A methionine on one of the target's helices sat at the heart of this site, surrounded by more methionines, a leucine and a phenylalanine. The target was an SCP2 domain-containing protein from Motiliproteus, and the binder was a helical miniprotein of 81 residues.

Target sequence: MSQIRALFENLESRFKPSASTDLTAVFQYQLKEGEHFHFDINNGQCTLGEGIHESPSVTMKMKFDTLKKLSNGELDGMKALMFGKLKVSGDMMLASRLPHLFPLKR

Starting binder: ESFLEALLRFVEEELGPEAAEILAEAMEVAREKGLPLSKLVEMVRRAIEKAKEEGSKEAGVEALRELLQEFREEEEEEEEQ

Modelled complex:
């Protein structure tokens, strides 16, 4: 099992259904290392998929190291965006919901 | 919405309270004219870049002032149609 897939499985396990009431959206991750994953969220359910979804709501591009730091709270999402470590296309407002959908364990 | 609040806090932390005030005004202008959120993000990115290039928060604040004025001029052009 790759480190990258393991991280996405960990994120999936942190999903907070109550933060997704009436939300239907696909959060696409495209890592510079060439691996891609997405979360398909539909009214309290979150499904991890591999690859590029045919119709993502928002796409986030970054290096795996950046994803690790975001996922453990070492890097703030706004800073990542503003300093060029994270590229977001599509619905940026959806991307801002990610900390609520996948809260830090701390 | 928490994204806009986070953007304001980021700008205040990086460029100071005057910069946050300018951004808040730009948000109102953008909302009124229906400008996309990406324009606000681009505005902030340019201001941060300017501040880093010159080693000065004041350069970032000035960049925000110039960009706010550009937003206002777009509003005037739309009204004259």
């Amino acid at each position: 099992m790759s480190q990258i897939r393991a991280l996405f499985e960990n994120l999936e396990s942190r999903f907070k259904p109550s933060a997704s009431t009436d939300l239907t959206a696909v959060f696409q991750y495209q890592l510079k290392e060439g691996e891609h994953f997405h979360f398909d969220i539909n009214n309290g359910q979150c499904t991890l998929g591999e690859g590029i979804h045919e119709s993502p709501s928002v796409t986030m591009k970054m290096k795996f190291d950046t994803l690790k730091k975001l996922s453990n709270g070492e890097l703030d999402g706004m800073k990542a965006l503003m300093f060029g470590k994270l590229k977001v296309s599509g619905d940026m407002m959806l991307a801002s919901r990610l900390p609520h959908l996948f809260p830090l364990k701390r | 919405e928490s994204f806009l609040e986070a953007l304001l806090r980021f700008v205040e932390e990086e460029l100071g309270p005057e910069a946050a005030e300018i951004l808040a005004e730009a948000m109102e202008v953008a909302r009124e004219k229906g400008l996309p959120l990406s324009k606000l993000v681009e505005m902030v990115r340019r201001a941060i870049e300017k501040a880093k290039e010159e080693g000065s928060k004041e350069a970032g604040v000035e960049a925000l002032r110039e960009l706010l004025q550009e937003f206002r001029e777009e509003e005037e052009e739309e009204e004259e149609q």

That central residue was the target's Met82. In the starting complex, the binder's first helix laid Phe3, Leu7 and Phe10 against target Met78, with Phe10 also reaching Met82. Its third helix set Leu37 on target Met93, Val41, Val44 and Arg45 on Met82, and Ile48 on Phe83. All structures and changes in binding came from computation, not experiment. Each mutant was built on the best design so far, called the template, and compared with it. Every replacement was in the binder, and every residue cited with a number of 76 or higher belongs to the target.

Applied to the starting binder, L8G+L67S was predicted to be neutral for binding. Neither position, in the first and fourth helices respectively, kept up any contact with the target before or after. The template was unchanged.

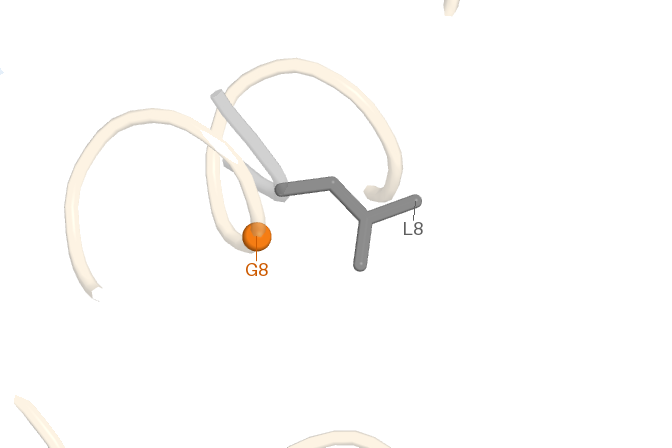
L8G is shown with the old side chain in gray and the new in orange; target residues, blue in these close-ups, were too distant to draw. In every panel, a dashed line is a polar contact in that particular model; the text goes by what most predictions agree on, which may be fewer bonds.

For L7K+V41A, predicted affinity fell far below the template's. Leu7 had rested on target Met78, and Val41 on Leu81, Met82 and Met92, but the mutant could not be placed reliably. A charge beside methionine and a smaller side chain in the hydrophobic core of the interface were both plausible causes.

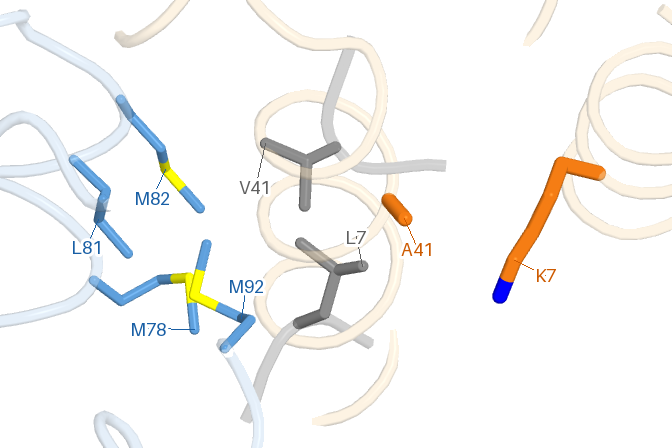
V41A and L7K are shown with target Met78, Leu81, Met82 and Met92.

According to the model, E1I+F3T+F10M likely diminished binding greatly. Glu1 had made no lasting contact, whereas Phe3 had covered target Met78, Met93 and Ser96, and Phe10 had spanned Met78, Lys79, Met82 and Phe83. No convincing complex emerged, perhaps because both aromatic rings went at once.

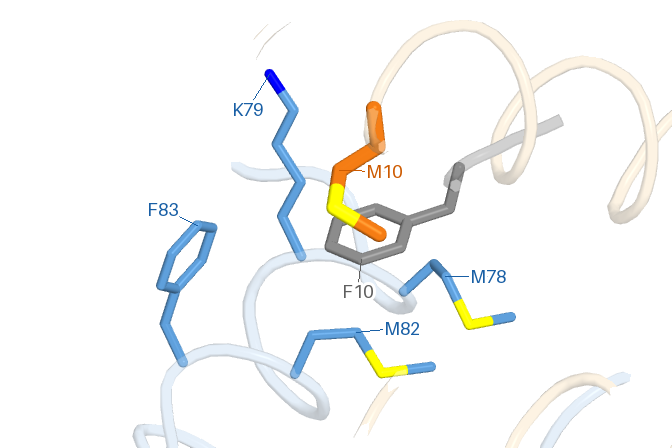
F10M is shown with target Met78, Lys79, Met82 and Phe83.

In a word, the prediction for E1I+A6G+L37M was worse. Ile1 grazed target His100, Gly6 grazed Met78 as alanine had, and Met37 kept leucine's contact with Met93. These small differences did not explain the loss, although glycine may have loosened the first helix.

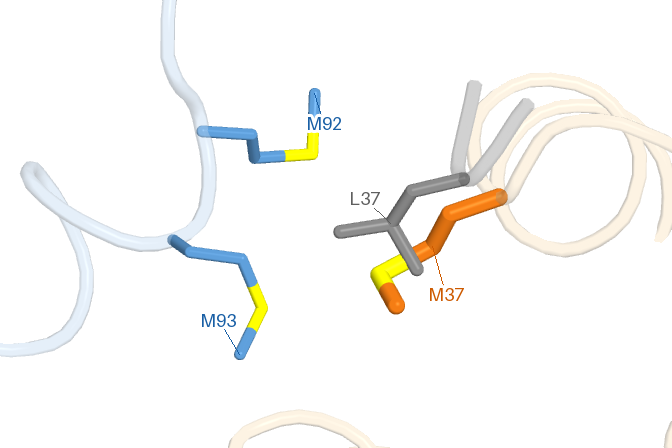
L37M is shown beside target Met92 and Met93.

On this binder, S2N+L23A was predicted to benefit binding. Asn2, just ahead of the first helix, brushed target Ser96, while position 23 in the second helix stayed out of contact. Elsewhere, binder Ala6 settled on Met78, Leu7 reached Met82 and Arg9 formed a salt bridge with Asp76, as Ile48 eased off Phe83. The gain seemed to come from a subtle reseating of the binder that could not be assigned to either replacement. Both were carried forward in the new template.

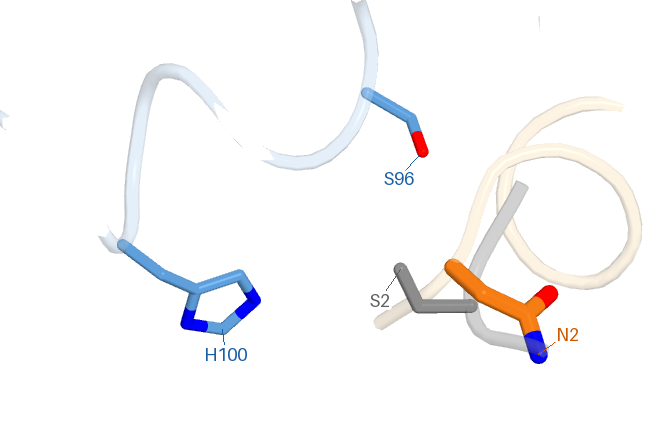
S2N is shown with target Ser96 and His100.

With A6V+R45W+K52L, computed affinity dropped sharply, and no dependable binding mode remained. In the template, Ala6 lay against target Met78, Arg45 hydrogen-bonded to the backbone of Leu81 and Met82, and Lys52 skimmed Phe83. Tryptophan may have been unable to reproduce those bonds, and valine may have crowded Met78.

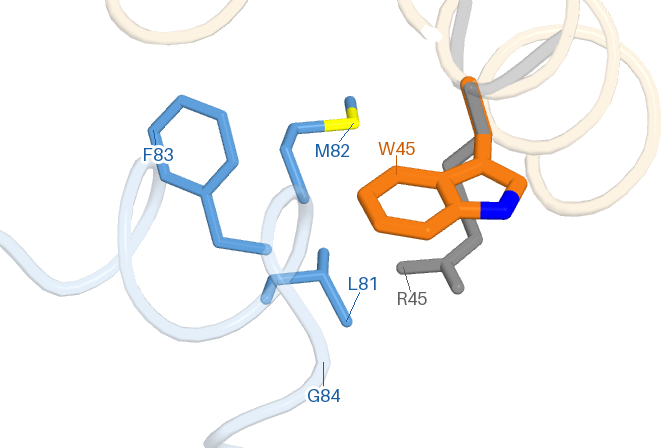
R45W, overlaid on the template's pose, is shown with target Leu81, Met82, Phe83 and Gly84.

The model indicated that F3W+S38N+R45F likely weakened binding severely. Phe3 had nestled among target Met78, Leu81, Met92, Met93 and Ser96, with Ser38 at the fringe of Met92. The mutant's placement was uncertain. Tryptophan might not have fitted at position 3, and a phenylalanine side chain at 45 had no donor for the target backbone.

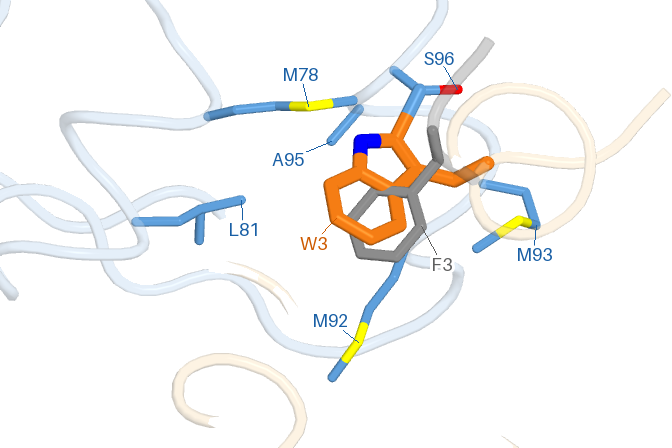
F3W is shown among target Met78, Leu81, Met92, Met93, Ala95 and Ser96.

The short verdict on R9Q+L37V was much worse, as modelled. Gln9 gave up the salt bridge to target Asp76, and the shorter Val37 held Met93 but no longer Met92. Binder Ala6 also lost its packing on Met78, though Ile48 regained Phe83. Lost charge pairing, reduced hydrophobic reach or both could have been responsible.

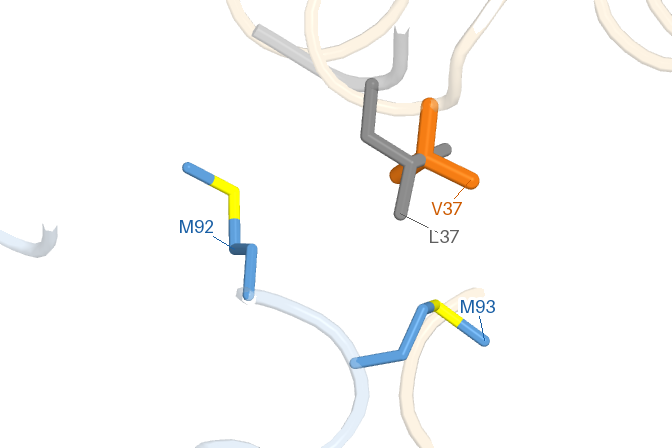
L37V is shown beside target Met92 and Met93.

Introduced into the template, F10I+E14I was predicted to be detrimental to binding. Ile10 retained target Met78, Lys79 and Met82 but released Phe83. Ile14 pressed on Phe83, which glutamate had only skimmed, and binder Ile48 gained Met82 and Phe83. The added aliphatic packing apparently did not make up for what was removed.

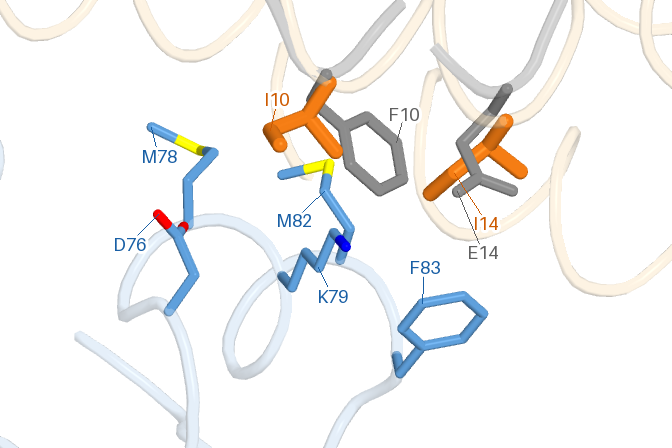
F10I and E14I are shown with target Asp76, Met78, Lys79, Met82 and Phe83.

Mutant F10Y+I48Q had lower predicted affinity than the template. Tyr10 lost target Phe83 despite keeping a ring, Gln48 only brushed Met82 and Phe83, and binder Leu7 slipped off Met82. Both replacements brought polar groups to a greasy surface, which probably suited it poorly.

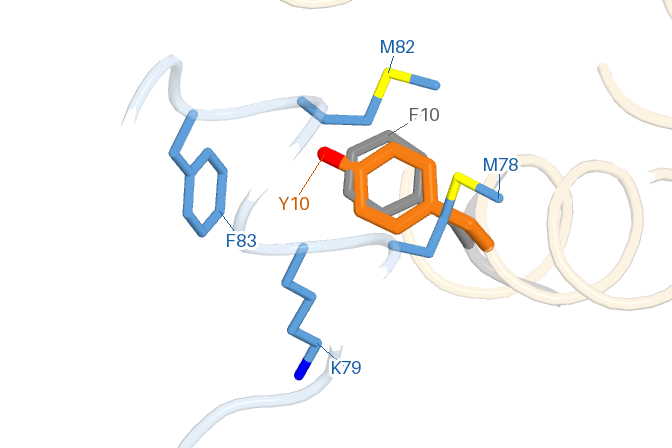
F10Y is shown with target Met78, Lys79, Met82 and Phe83.

By the model's account, L7V+E14W likely reduced binding. Val7 kept leucine's partners, and Trp14 turned glancing contact with target Lys79 and Phe83 into real packing. Binder Ile48 also gained Phe83. However, Ala6 lost Met78, Arg9 lost its bridge to Asp76, and Arg45 came near the similarly charged target Lys87, suggesting a shift that cost more than it gained.

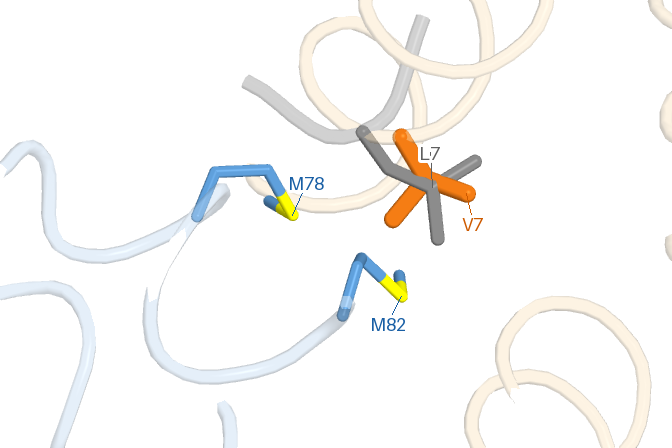
L7V is shown beside target Met78 and Met82.

Put briefly, E1T+F10I+R45F was predicted to be far worse. It removed an acidic side chain near target Asp76, but also the ring at position 10 and the hydrogen-bond donor at 45. The complex could not be modelled with confidence, so any relief of repulsion was presumably outweighed.

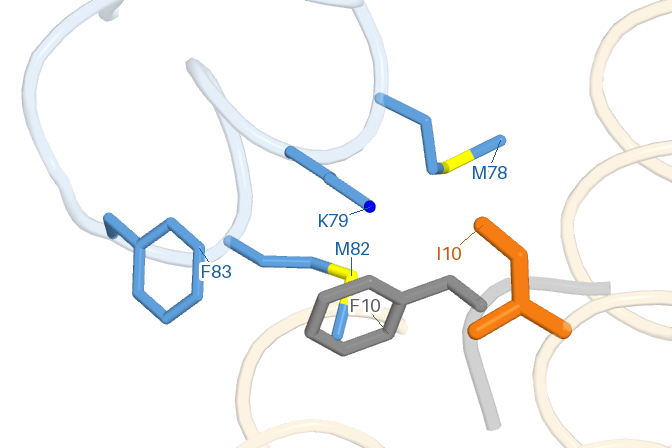
F10I is shown with target Met78, Lys79, Met82 and Phe83.

Applied to the template, F10W+S38F was expected to harm binding badly. Both replacements added bulk, one where Phe10 already met target Met78, Lys79, Met82 and Phe83, the other where Ser38 just reached Met92. No reliable arrangement was found, possibly because of crowding at either spot.

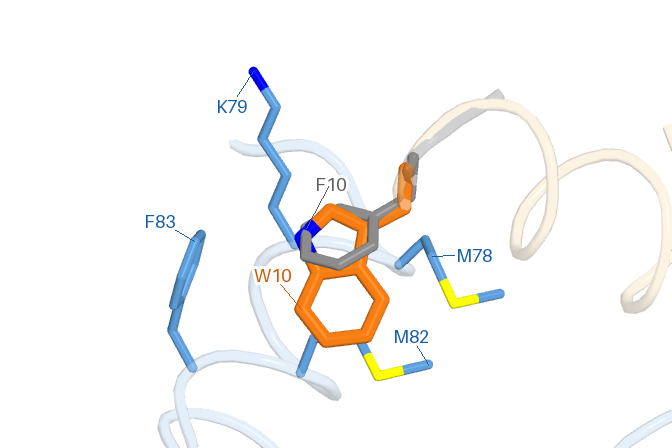
F10W, overlaid on the template's pose, is shown with target Met78, Lys79, Met82 and Phe83.

For L37F+R45L, modelled affinity decreased steeply, and the binder had no well-defined position. A rigid ring may have fitted target Met92 and Met93 less well than Leu37 had. Leu45, though chemically compatible with Met82, could not make arginine's hydrogen bonds to the target backbone.

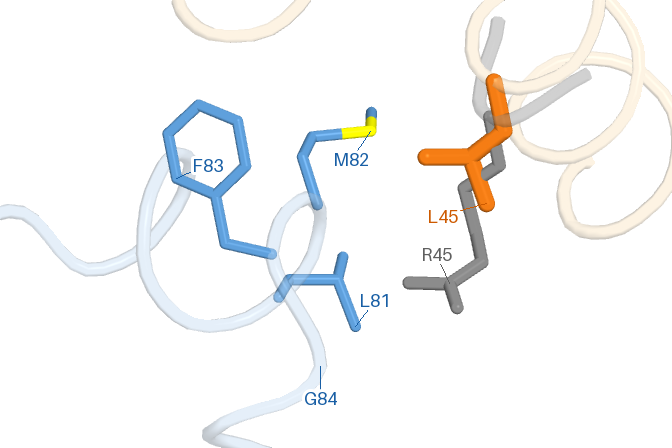
R45L is shown with target Leu81, Met82, Phe83 and Gly84.

The model suggested that F10I+V41Y+V44I likely cut binding substantially. All the original side chains had converged on target Met82, and the mutant gave no trustworthy complex. Removing a ring on one side while enlarging both valines on the other may have spoiled the fit around that methionine.

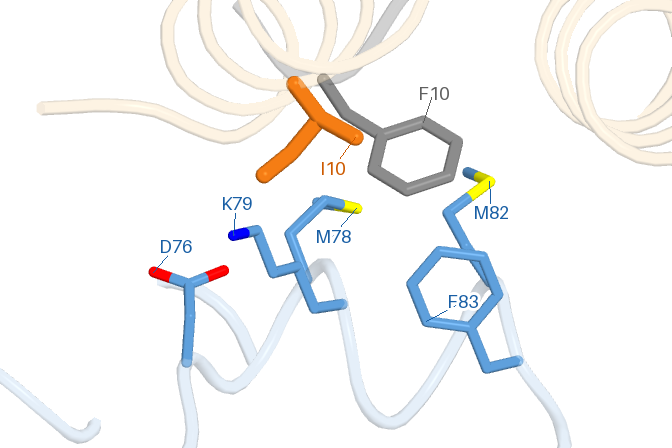
F10I is shown with target Asp76, Met78, Lys79, Met82 and Phe83.

In a word, the prediction for L4Y+R45Q+L67S was better. Tyr4 lay against target Met93, where Leu4 had made no lasting contact. Gln45 preserved the hydrogen bond to the Leu81 backbone and the packing on Met82, though not the bond to Met82. Ser67 stayed out of contact, while binder Ile48 regained Phe83 and Phe3 let go of Leu81. Wider coverage of Met93 with a donor retained at 45 was a plausible explanation, but no replacement was tested alone. All three passed into the new template.

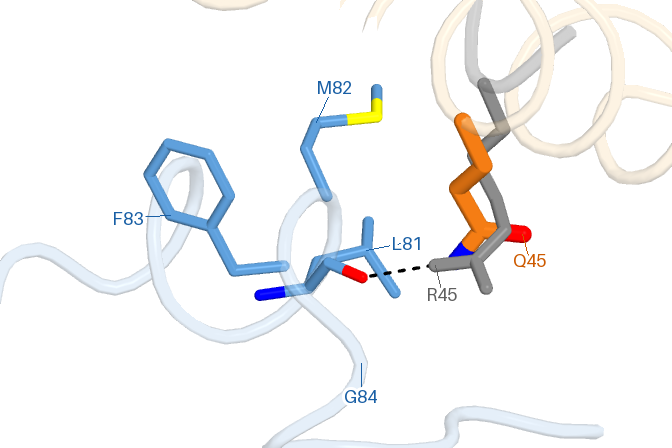
R45Q is shown with target Leu81, Met82, Phe83 and Gly84.

With E1T+F3E, predicted affinity was far lower than that of the new template. Thr1 merely traded a light touch on target His100 for one on Met93. Glu3 kept Met93 and hydrogen-bonded to Ser96, but lost phenylalanine's contacts with Met78 and Met92, and binder Ala6 also came off Met78. The polar bond seemed a poor exchange for a ring among methionines.

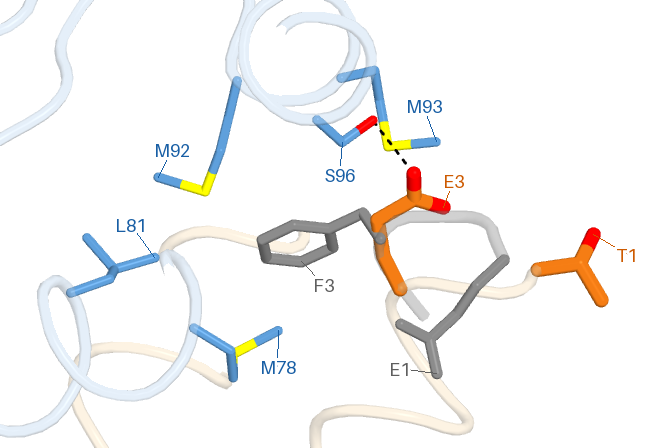
F3E and E1T are shown with target Met78, Leu81, Met92, Met93 and Ser96.

As modelled, F3I+E14I+Q45V likely diminished binding by a wide margin, leaving no credible complex. Glu14 had been peripheral, but Phe3 had covered target Met78, Met92 and Met93, and Gln45 had bonded to the Leu81 backbone. The branched aliphatic side chains offered neither a ring nor a donor, which may have accounted for the loss.

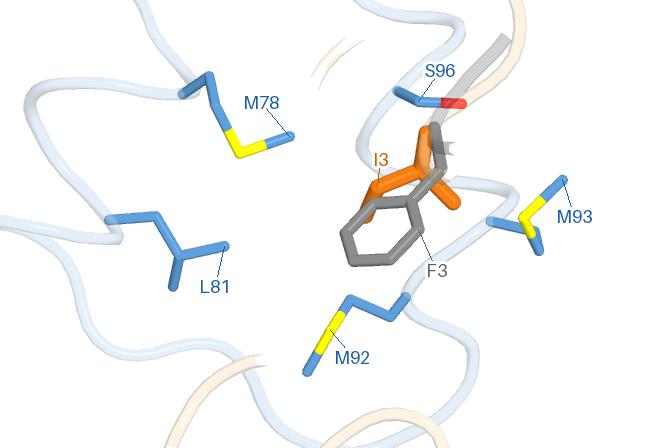
F3I, overlaid on the template's pose, is shown with target Met78, Leu81, Met92, Met93 and Ser96.

The computed verdict on A6S+F10A+E13N was much worse. Ala10 held only target Met82, Ser6 scarcely reached Met78, and Asn13 lost a faint contact with Lys79. Binder Tyr4 and Val41 also came away from Met93 and Met82, respectively. A new salt bridge from Glu14 to Lys79 and packing of Ile48 on Met82 apparently could not offset the lost hydrophobic surface.

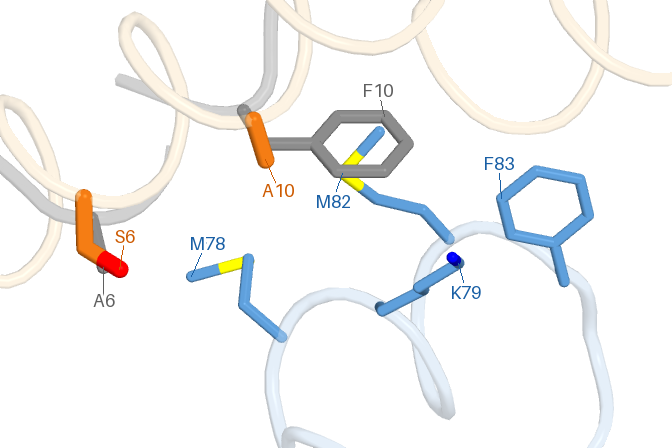
F10A and A6S are shown with target Met78, Lys79, Met82 and Phe83.

The best design overall carried S2N+L4Y+L23A+R45Q+L67S. It was predicted to bind far better than the starting binder, and its interface was modelled with confidence.

Final binder: ENFYEALLRFVEEELGPEAAEIAAEAMEVAREKGLPLSKLVEMVQRAIEKAKEEGSKEAGVEALRESLQEFREEEEEEEEQ

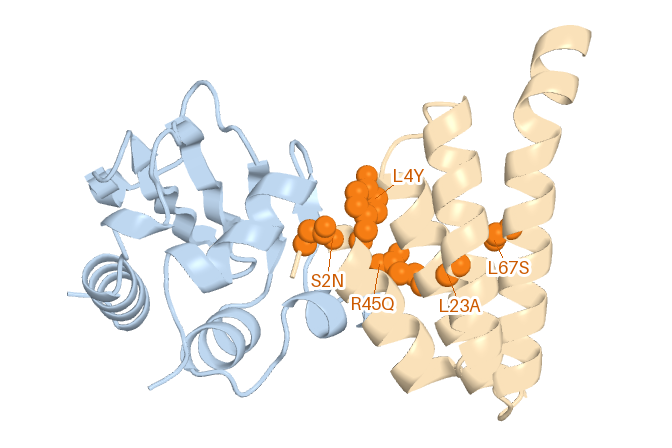
The whole final complex is shown with the target in pale blue, the binder in pale orange and the side chains that differ from the start as orange spheres.

The predictions favored a closely fitted hydrophobic face, built from the binder's first and third helices, over the target's methionines. Phenylalanine was preferred at binder position 3, against target Met78, Met92 and Met93, and at position 10, against Met78, Lys79, Met82 and Phe83. Every mutant that altered either ring fared worse, although each carried other replacements too. Around the rings, the best design placed Tyr4 on Met93, a small Ala6 on Met78, and aliphatic Leu7, Leu37, Val41 and Val44 across the methionines, with Ile48 and Lys52 against Phe83.

At binder position 45, the predictions favored a flexible hydrogen-bond donor, glutamine or arginine, able to reach the backbone of target Leu81 while lying along Met82. They disfavored combinations that put aromatic or aliphatic residues there, brought charge onto the methionines from positions 3 or 7, or changed the size or shape of positions 6, 37 and 41. Extra hydrophobic contact at the rim, from position 14, never came with a predicted gain.